# Mutating a minibinder against 3-oxoacyl-(acyl-carrier-protein) reductase

The target is a bacterial 3-oxoacyl-(acyl-carrier-protein) reductase.

Target sequence: MIALVTGANRGIGREVARQLAVAGHTVFLTARSTEAAAEAARAAGPDAHPLRLDVTSEADITAVARDLTALDVLVNNAAITYDTWQRATDADLDVVREAAETNLYGPWRLTQALLPLLRASPHPRVVNVSSEVASLASMGGGTPAYTSTKAALNALTRMLAAELGPDRVLVNAVCPGWVATDMGGPGGRPVTEGAASVVWAATLPDDGPTGGFFRDGQPLPW

Starting binder sequence: SRPLTPEARAEVLGLLALIDAIPSDGPMAEEDADEVLEFIMMIIFANGDHAELQDALRKLGKAVKENSPALKARMEDLRKMAEQQ

The two are predicted to dock like this:
């Protein structure tokens, strides 16, 4: 399969790209910096191809859509604005707008641009990397920019799944869980386990689920 | 103020070690700041019943986001909490 992974120069995205490449898939590993993408792709192996992509740049999205000749799997992983200093009651809404550009509109625009390639695939998948903190069923306070934009990404996932059913595109949201940082230290599970949850959704059989929210292959409440 | 659980203490000390490993000879690089903020978010959500810890973590997150000269002071606030018994 041919996969594109956004925000893939570090963390979950890098490990997702590595696991897909090791499994023999062709992977376009993206980052906002050409240098960061190239370094991460060299570490991931010969089947990982670096690609510069800022998901907030319509020019970058247009170029990627023109340069790719085929695509089976889109992993929307790029995210920003872990706004730990904010509460919903006094948030700076410019921070929320900025987060929406990467966390919501980026995946949305990129998916729209890549639809012709996904529709031509025999096994199309879209995986939106989200978070359980964005579940409306269990949502608490804090991080309003991160949380609200991931909740909106969850809504987008459901809409895309419903609309792309006739095209046999599987569209799912995945929470990778809390993952240890690249810099080390205690806390969170191994990045390999978080990435495996995403890779599961990326490599579903054709009769697999669509329009769901998952962690480790298990449903999460919206 | 309530002492941290062993798990929360380990998380806080790990966060402080992460920040200490980042070069301090200029403003923190954006990708490093994002990783620190993500770690702070994990600790905040894991410790929803500890208001003093959450407040200290929110202040640290603000200092990280703003490249504030107060960063070391906010780290010391957390270190003192982690060293309480």
């Amino acid at each position: 399969m041919i996969a594109l992974v956004t925000g893939a120069n570090r963390g979950i995205g890098r490990e997702v790209a590595r696991q897909l490449a090791v499994a023999g898939h062709t992977v376009f590993l993206t980052a906002r910096s050409t240098e960061a993408a190239a370094e991460a792709a060299r570490a991931a192996g010969p089947d990982a191809h670096p690609l510069r992509l800022d998901v907030t740049s319509e020019a970058d999205i247009t170029a990627v859509a023109r340069d790719l000749t085929a695509l089976d799997v889109l992993v929307n992983n790029a995210a920003i604005t872990y706004d730990t200093w904010q509460r919903a009651t006094d948030a700076d809404l410019d921070v929320v707008r900025e987060a929406a550009e990467t966390n919501l509109y980026g995946p949305w625009r990129l998916t729209q641009a890549l639809l012709p390639l996904l529709r031509a695939s025999p096994h199309p998948r879209v995986v939106n990397v989200s978070s359980e903190v964005a579940s409306l069923a269990s949502m608490g306070g804090g991080t309003p920019a991160y949380t609200s934009t991931k909740a909106a990404l969850n809504a987008l996932t459901r809409m895309l799944a419903a609309e792309l059913g006739p095209d046999r595109v599987l569209v799912n949201a995945v929470c990778p869980g809390w993952v240890a940082t690249d810099m080390g230290g205690p806390g969170g599970r191994p990045v390999t386990e978080g990435a495996a949850s995403v890779v599961w959704a990326a490599t579903l059989p054709d009769d697999g689920p669509t329009g769901g929210f998952f962690r480790d292959g298990q449903p999460l409440p919206w | 103020s309530r002492p941290l659980t062993p798990e929360a203490r380990a998380e806080v000390l790990g966060l402080l070690a992460l920040i200490d490993a980042i070069p301090s000879d200029g403003p923190m690089a954006e990708e490093d700041a994002d990783e620190v903020l993500e770690f702070i978010m994990m600790i905040i959500f894991a410790n929803g019943d500890h208001a003093e810890l959450q407040d200290a973590l929110r202040k640290l997150g603000k200092a990280v986001k703003e490249n504030s000269p107060a960063l070391k002071a906010r780290m010391e606030d957390l270190r003192k909490m982690a060293e309480q018994q």

All structures here are computed, so every effect on binding is a prediction rather than a measurement.

## Glutamine in place of Glu11

Q: What does removing this charge from the binder's first helix do?

A: Predicted affinity stays about the same. Glu11 has no steady target contact, and glutamine only grazes the target's Pro186 and Gly187. The starting design remains the best so far.

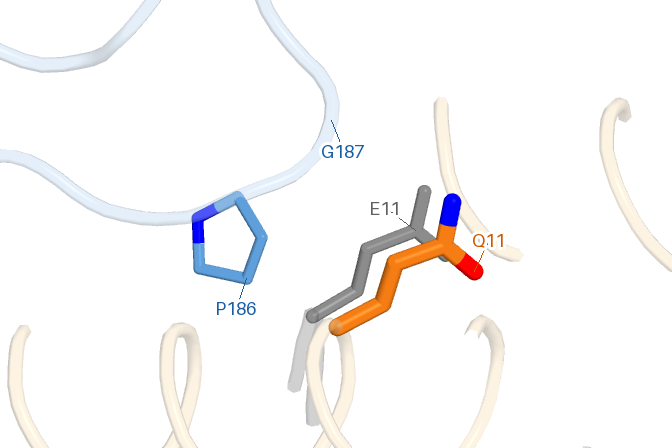
Glutamine in place of Glu11 near target Pro186 and Gly187, with the old side chain gray, the new one orange and target residues blue. Here and below, any dashes link polar atoms that lie close in one sampled model; the text counts only contacts that most of the models share.

## Valine in place of Lys62

Q: How does a short, branched side chain fare in the third helix?

A: Predicted binding is weaker. Lys62 rests against the target's Trp85, whereas the variant finds no reliable placement. Lysine's long carbon chain probably covers the ring in a way valine cannot.

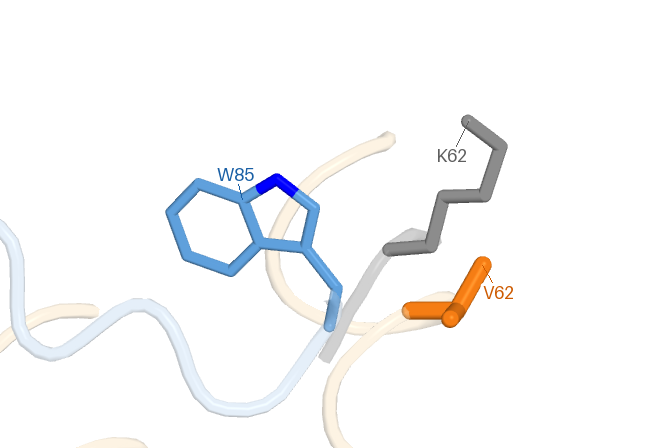
Valine in place of Lys62, with target Trp85.

## Tyrosine in place of Glu35

Q: What if this second-helix acid becomes aromatic?

A: Predicted affinity is essentially unchanged. Glu35 touches target Thr181 and hydrogen-bonds to the backbone of target Asp182, close to its negative charge. Tyrosine keeps only the Thr181 contact. The binder shifts, trading Glu30's salt bridge to target Arg32 for one from Asp34 to target Arg10, so gains and losses may cancel. Glu35 stays.

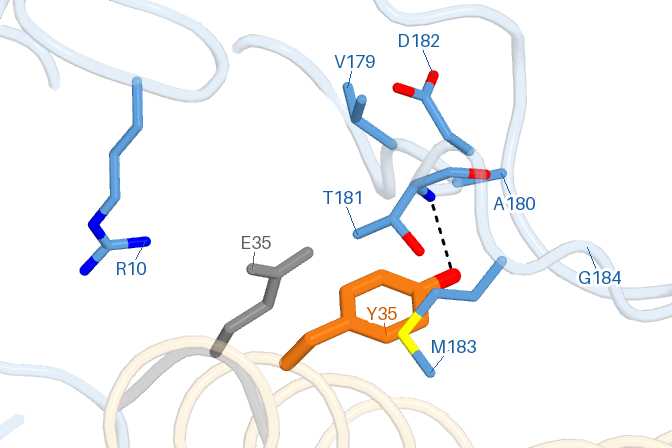
Tyrosine in place of Glu35, with target Arg10, Thr181 and Asp182.

## Asparagine in place of Gly61

Q: What follows from adding a side chain here in the third helix?

A: The mutation is expected to reduce affinity sharply. Gly61 just brushes the target's Thr84 and Trp85, and the variant has no dependable binding mode. Glycine's small size likely lets the helix approach this loop.

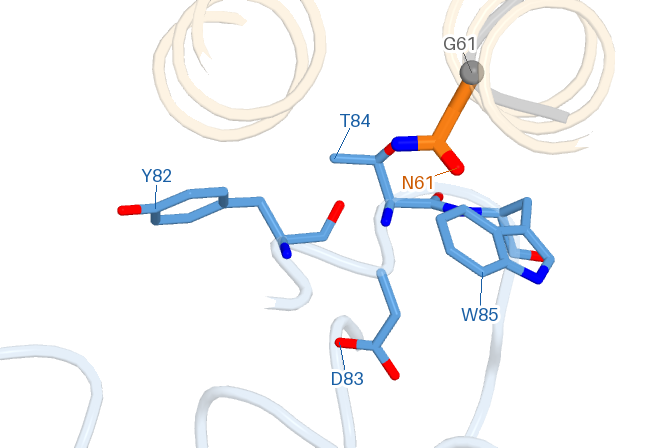
Asparagine in place of Gly61, overlaid on the earlier design's pose beside target Thr84 and Trp85.

## Arginine in place of Met41

Q: How does a positive charge fare midway along the second helix?

A: Predicted binding is far weaker. Met41 nestles among the target's Tyr82, Thr84, Thr143, Tyr146 and Trp178, while arginine yields no convincing complex. Burying a charge in these largely aromatic surroundings is probably costly.

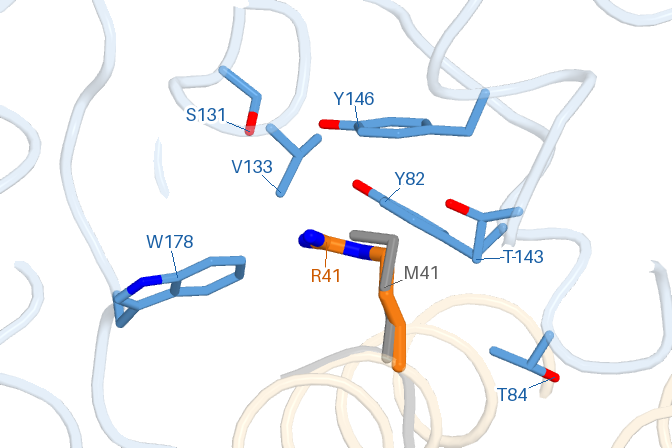
Arginine in place of Met41, with target Tyr82, Tyr146 and Trp178.

## Arginine in place of Lys65

Q: Does the kind of positive side chain matter at this third-helix position?

A: Predicted affinity hardly moves. Both residues lie against the target's Trp85, suggesting that either long side chain serves. Binder Glu35 loses its packing against target Thr181, and the mutation is not kept.

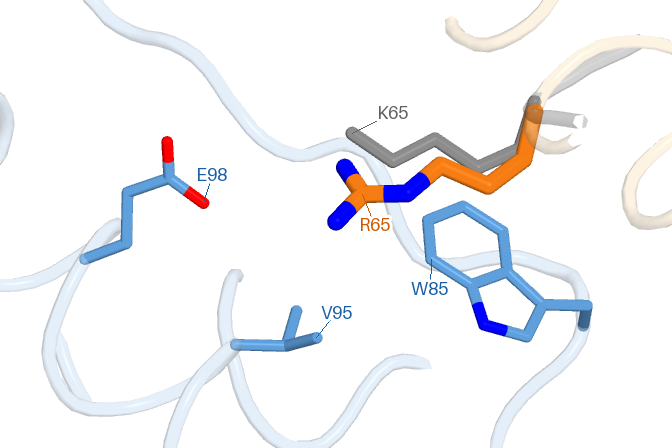
Arginine in place of Lys65, with target Trp85, Val95 and Glu98.

## Valine in place of Leu37, aspartate in place of Phe45

Q: What happens when two second-helix side chains shrink, one becoming acidic?

A: Predicted affinity decreases greatly, and the variant cannot be placed with confidence. Leu37 ordinarily meets target Tyr82 and Trp85, and Phe45 meets target Val133, Thr143 and Trp178. Lost hydrophobic coverage is a plausible cause, though neither mutation is isolated.

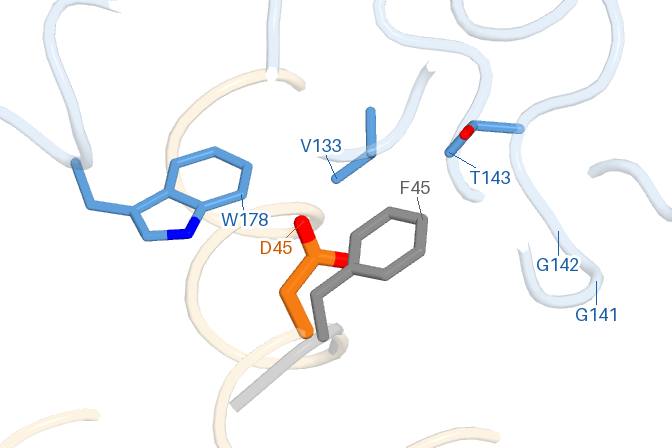
Aspartate in place of Phe45, overlaid on the earlier design's pose near target Val133, Thr143 and Trp178.

## Glutamine in place of Ile44

Q: What does a polar amide do at this hydrophobic second-helix position?

A: Predicted affinity increases greatly, making this the best design so far. Isoleucine simply leans on the target's Thr84, while glutamine keeps that contact and hydrogen-bonds to its backbone. Loops often leave backbone groups available, and satisfying one may explain the gain.

Packing also rearranges. Binder Glu11, Phe39 and Ile43 now reach target Trp178, while Met41 leaves target Thr84 and Trp178, and Met42 leaves target Gly187. Gln44 is carried forward.

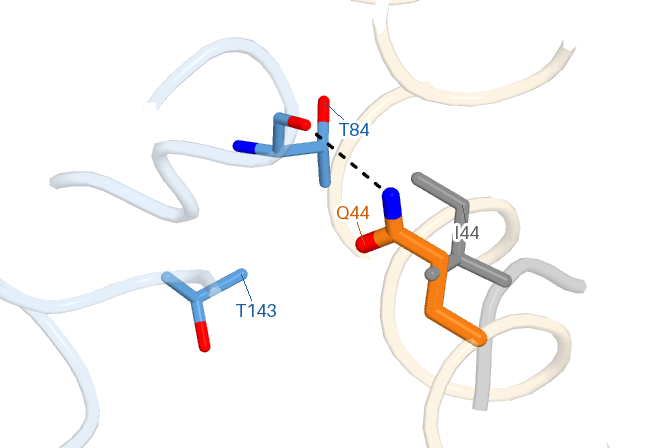
Glutamine in place of Ile44, with target Thr84 and Thr143.

## Alanine in place of Glu35

Q: With Gln44 present, what does trimming Glu35 do?

A: Predicted binding is about as strong as before. Glu35 hydrogen-bonds to target Thr181 and the backbone of target Asp182, whereas alanine makes no lasting contact. Those bonds apparently add little net benefit, perhaps because water competes for them. Alanine is not adopted.

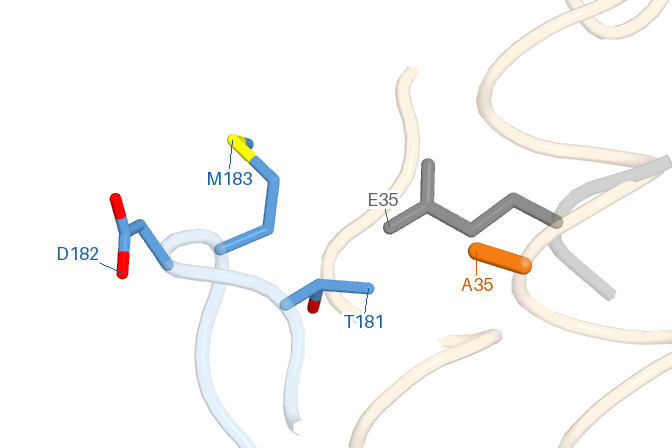
Alanine in place of Glu35, with target Thr181, Asp182 and Met183.

## Phenylalanine in place of Glu38, tryptophan in place of Arg58

Q: What if aromatic rings replace charges on the second and third helices?

A: The pair is expected to reduce affinity. Phe38 touches target Tyr82, as glutamate does. Trp58 retains arginine's contacts with target Trp85 and Arg87, removes the like-charge pairing and hydrogen-bonds to the Trp85 backbone, while binder Asp55 gains a salt bridge to Arg87.

However, Gln44 loses its hydrogen bond, and binder Leu18 and Leu37 separate from target Thr181 and Tyr82, respectively. These losses may outweigh the gains.

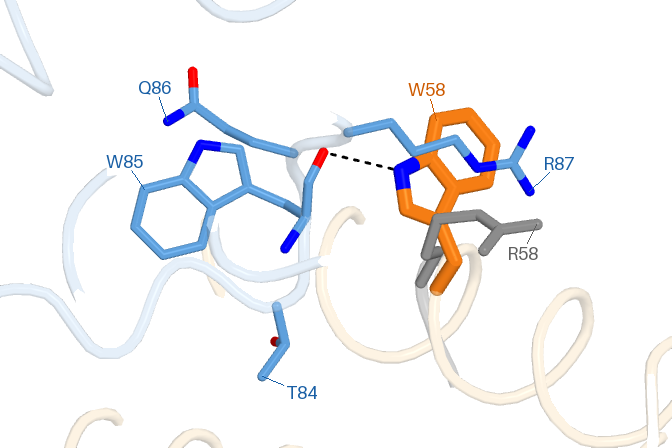
Tryptophan in place of Arg58, with target Trp85 and Arg87.

## Isoleucine in place of Gly14, aspartate in place of Glu35

Q: How does added bulk in the first helix combine with a shorter acid in the second?

A: Predicted affinity holds steady. Ile14 sits against target Pro186, which glycine only skims. Asp35 exchanges glutamate's hydrogen bonds for a salt bridge to target Arg10 and touches target Thr181 and Met183. Binder Ile43 loses target Trp178. Neither mutation is kept.

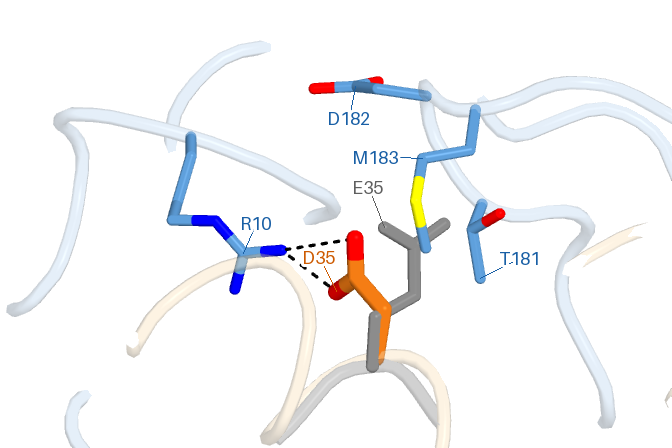
Aspartate in place of Glu35, with target Arg10, Thr181 and Met183.

## Tyrosine in place of Ile43, histidine in place of Phe45

Q: How do two polar rings fare late in the second helix?

A: Predicted binding is much weaker. Tyr43 loses isoleucine's contact with target Trp178, and His45 keeps target Val133 but loses Glu132. Binder Glu11 and Phe39 also leave Trp178, suggesting that the pair disrupts packing across this patch.

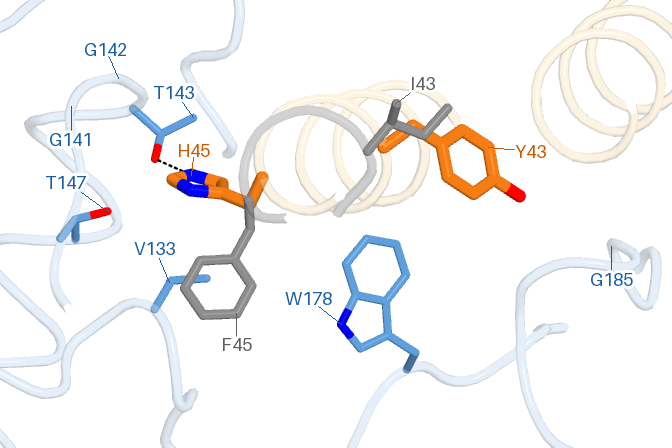
Tyrosine in place of Ile43 and histidine in place of Phe45, with target Val133, Thr143 and Trp178.

## Glutamine in place of Glu11, alongside Gln44

Q: What does this first-helix mutation do in the best design so far?

A: Again, predicted affinity is little changed. Both glutamate and glutamine now lie against target Trp178, so that contact seems not to need the charge. Binder Asp34 loses target Tyr82, and Glu11 stays.

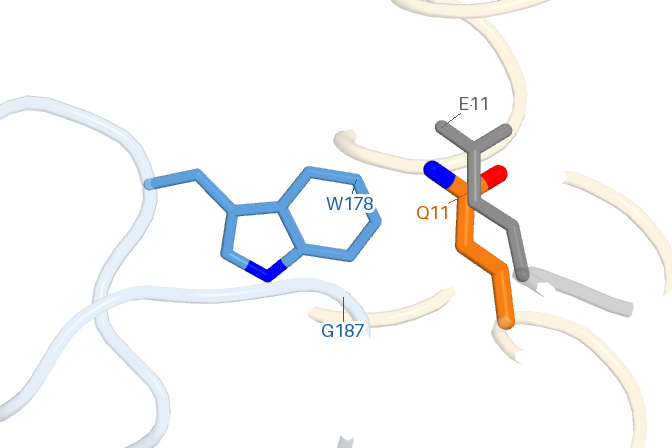
Glutamine in place of Glu11, with target Trp178 and Gly187.

## Glutamine in place of Gly48, histidine in place of Lys65

Q: What comes of adding an amide in a binder loop and a ring in the third helix?

A: Together they are expected to enhance affinity. Gln48 lightly brushes target Ser138, Met139 and Gly140, where glycine has no steady contact. His65, like lysine, rests on target Trp85. Binder Met41 and Met42 gain target Val133, and Phe45 gains target Ser138.

This added packing may explain the result, though neither mutation can be credited alone. Both join the best design so far.

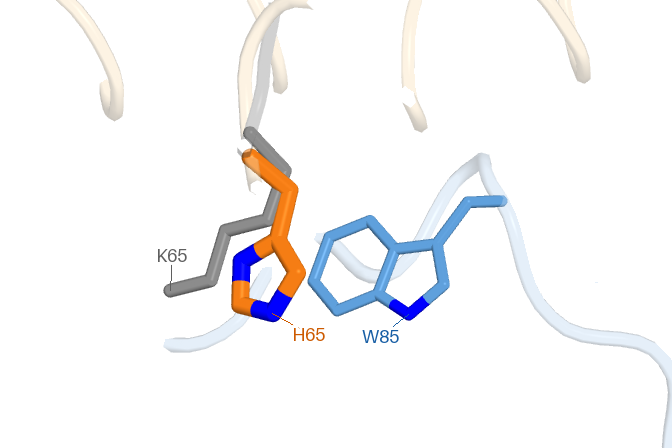
Histidine in place of Lys65, with target Trp85.

## Isoleucine in place of Leu37

Q: Does moving the branch point of this second-helix side chain matter?

A: Predicted affinity decreases. Leucine spans target Tyr82 and Trp85, but isoleucine reaches only Tyr82. Binder Glu38 gains a hydrogen bond to Tyr82 and Met41 repacks, while Glu11 and Phe39 lose target Trp178. Shape appears to matter here beyond hydrophobicity, and Leu37 stays.

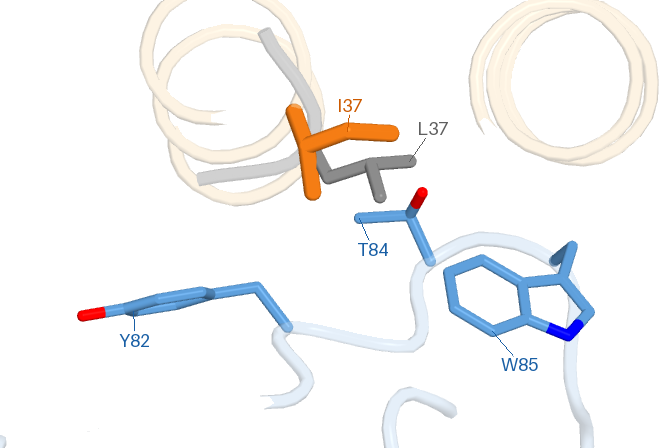
Isoleucine in place of Leu37, with target Tyr82, Thr84 and Trp85.

## Glutamine in place of Asp34, arginine in place of Met42

Q: What if the second helix loses an acid and gains a base?

A: Predicted binding is comparable. Gln34 preserves the contact with target Tyr82, and Arg42 keeps target Trp178 but loses Val133. Binder Met41 and Phe45 replace Glu11 and Phe39 against Trp178, possibly an even exchange. Neither mutation is kept.

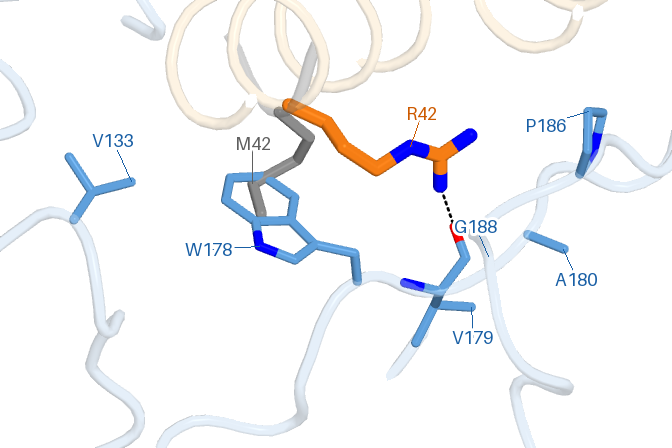
Arginine in place of Met42, with target Val133 and Trp178.

## The best design and what the target wants

The best design overall has glutamine in place of Ile44, glutamine in place of Gly48 and histidine in place of Lys65. Its predicted binding is far stronger than the starting design's, and its interface is modelled with confidence.

Final sequence: SRPLTPEARAEVLGLLALIDAIPSDGPMAEEDADEVLEFIMMIQFANQDHAELQDALRKLGKAVHENSPALKARMEDLRKMAEQQ

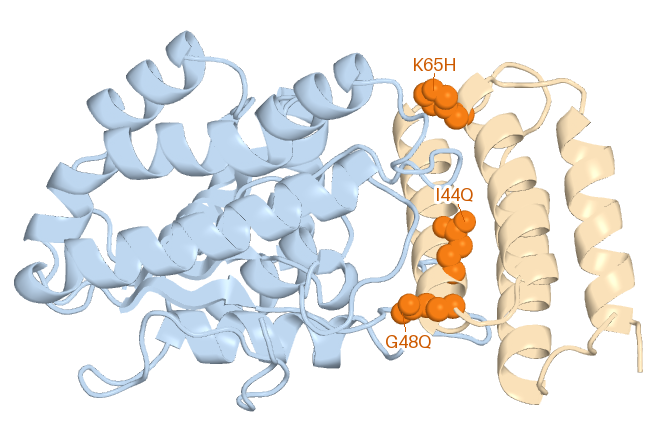
The final complex, with the target pale blue, the binder pale orange and side chains that differ from the start as orange spheres.

The predictions favor a hydrophobic second helix laid across the target's loops. Binder Leu37 spans target Tyr82 and Trp85, Met41 fits by target Tyr82 and Tyr146, and Phe45 meets target Val133, while Phe39 and Ile43 cover target Trp178. Within this face, they favor glutamine at 44, hydrogen-bonded to the backbone of target Thr84. Around target Trp85, they favor a tiny glycine at binder position 61, a long lysine at 62, and histidine at 65 when paired with Gln48 in the loop.

Binder positions 11 and 35 appear tolerant, as do 14, 34 and 42 in the pairs tried. The predictions argue against arginine at 41, bulk at 61, beta-branched residues at 37 or 62, and aromatic rings at both 38 and 58. They also disfavor polar replacements for Phe45, although that evidence comes only from paired mutations.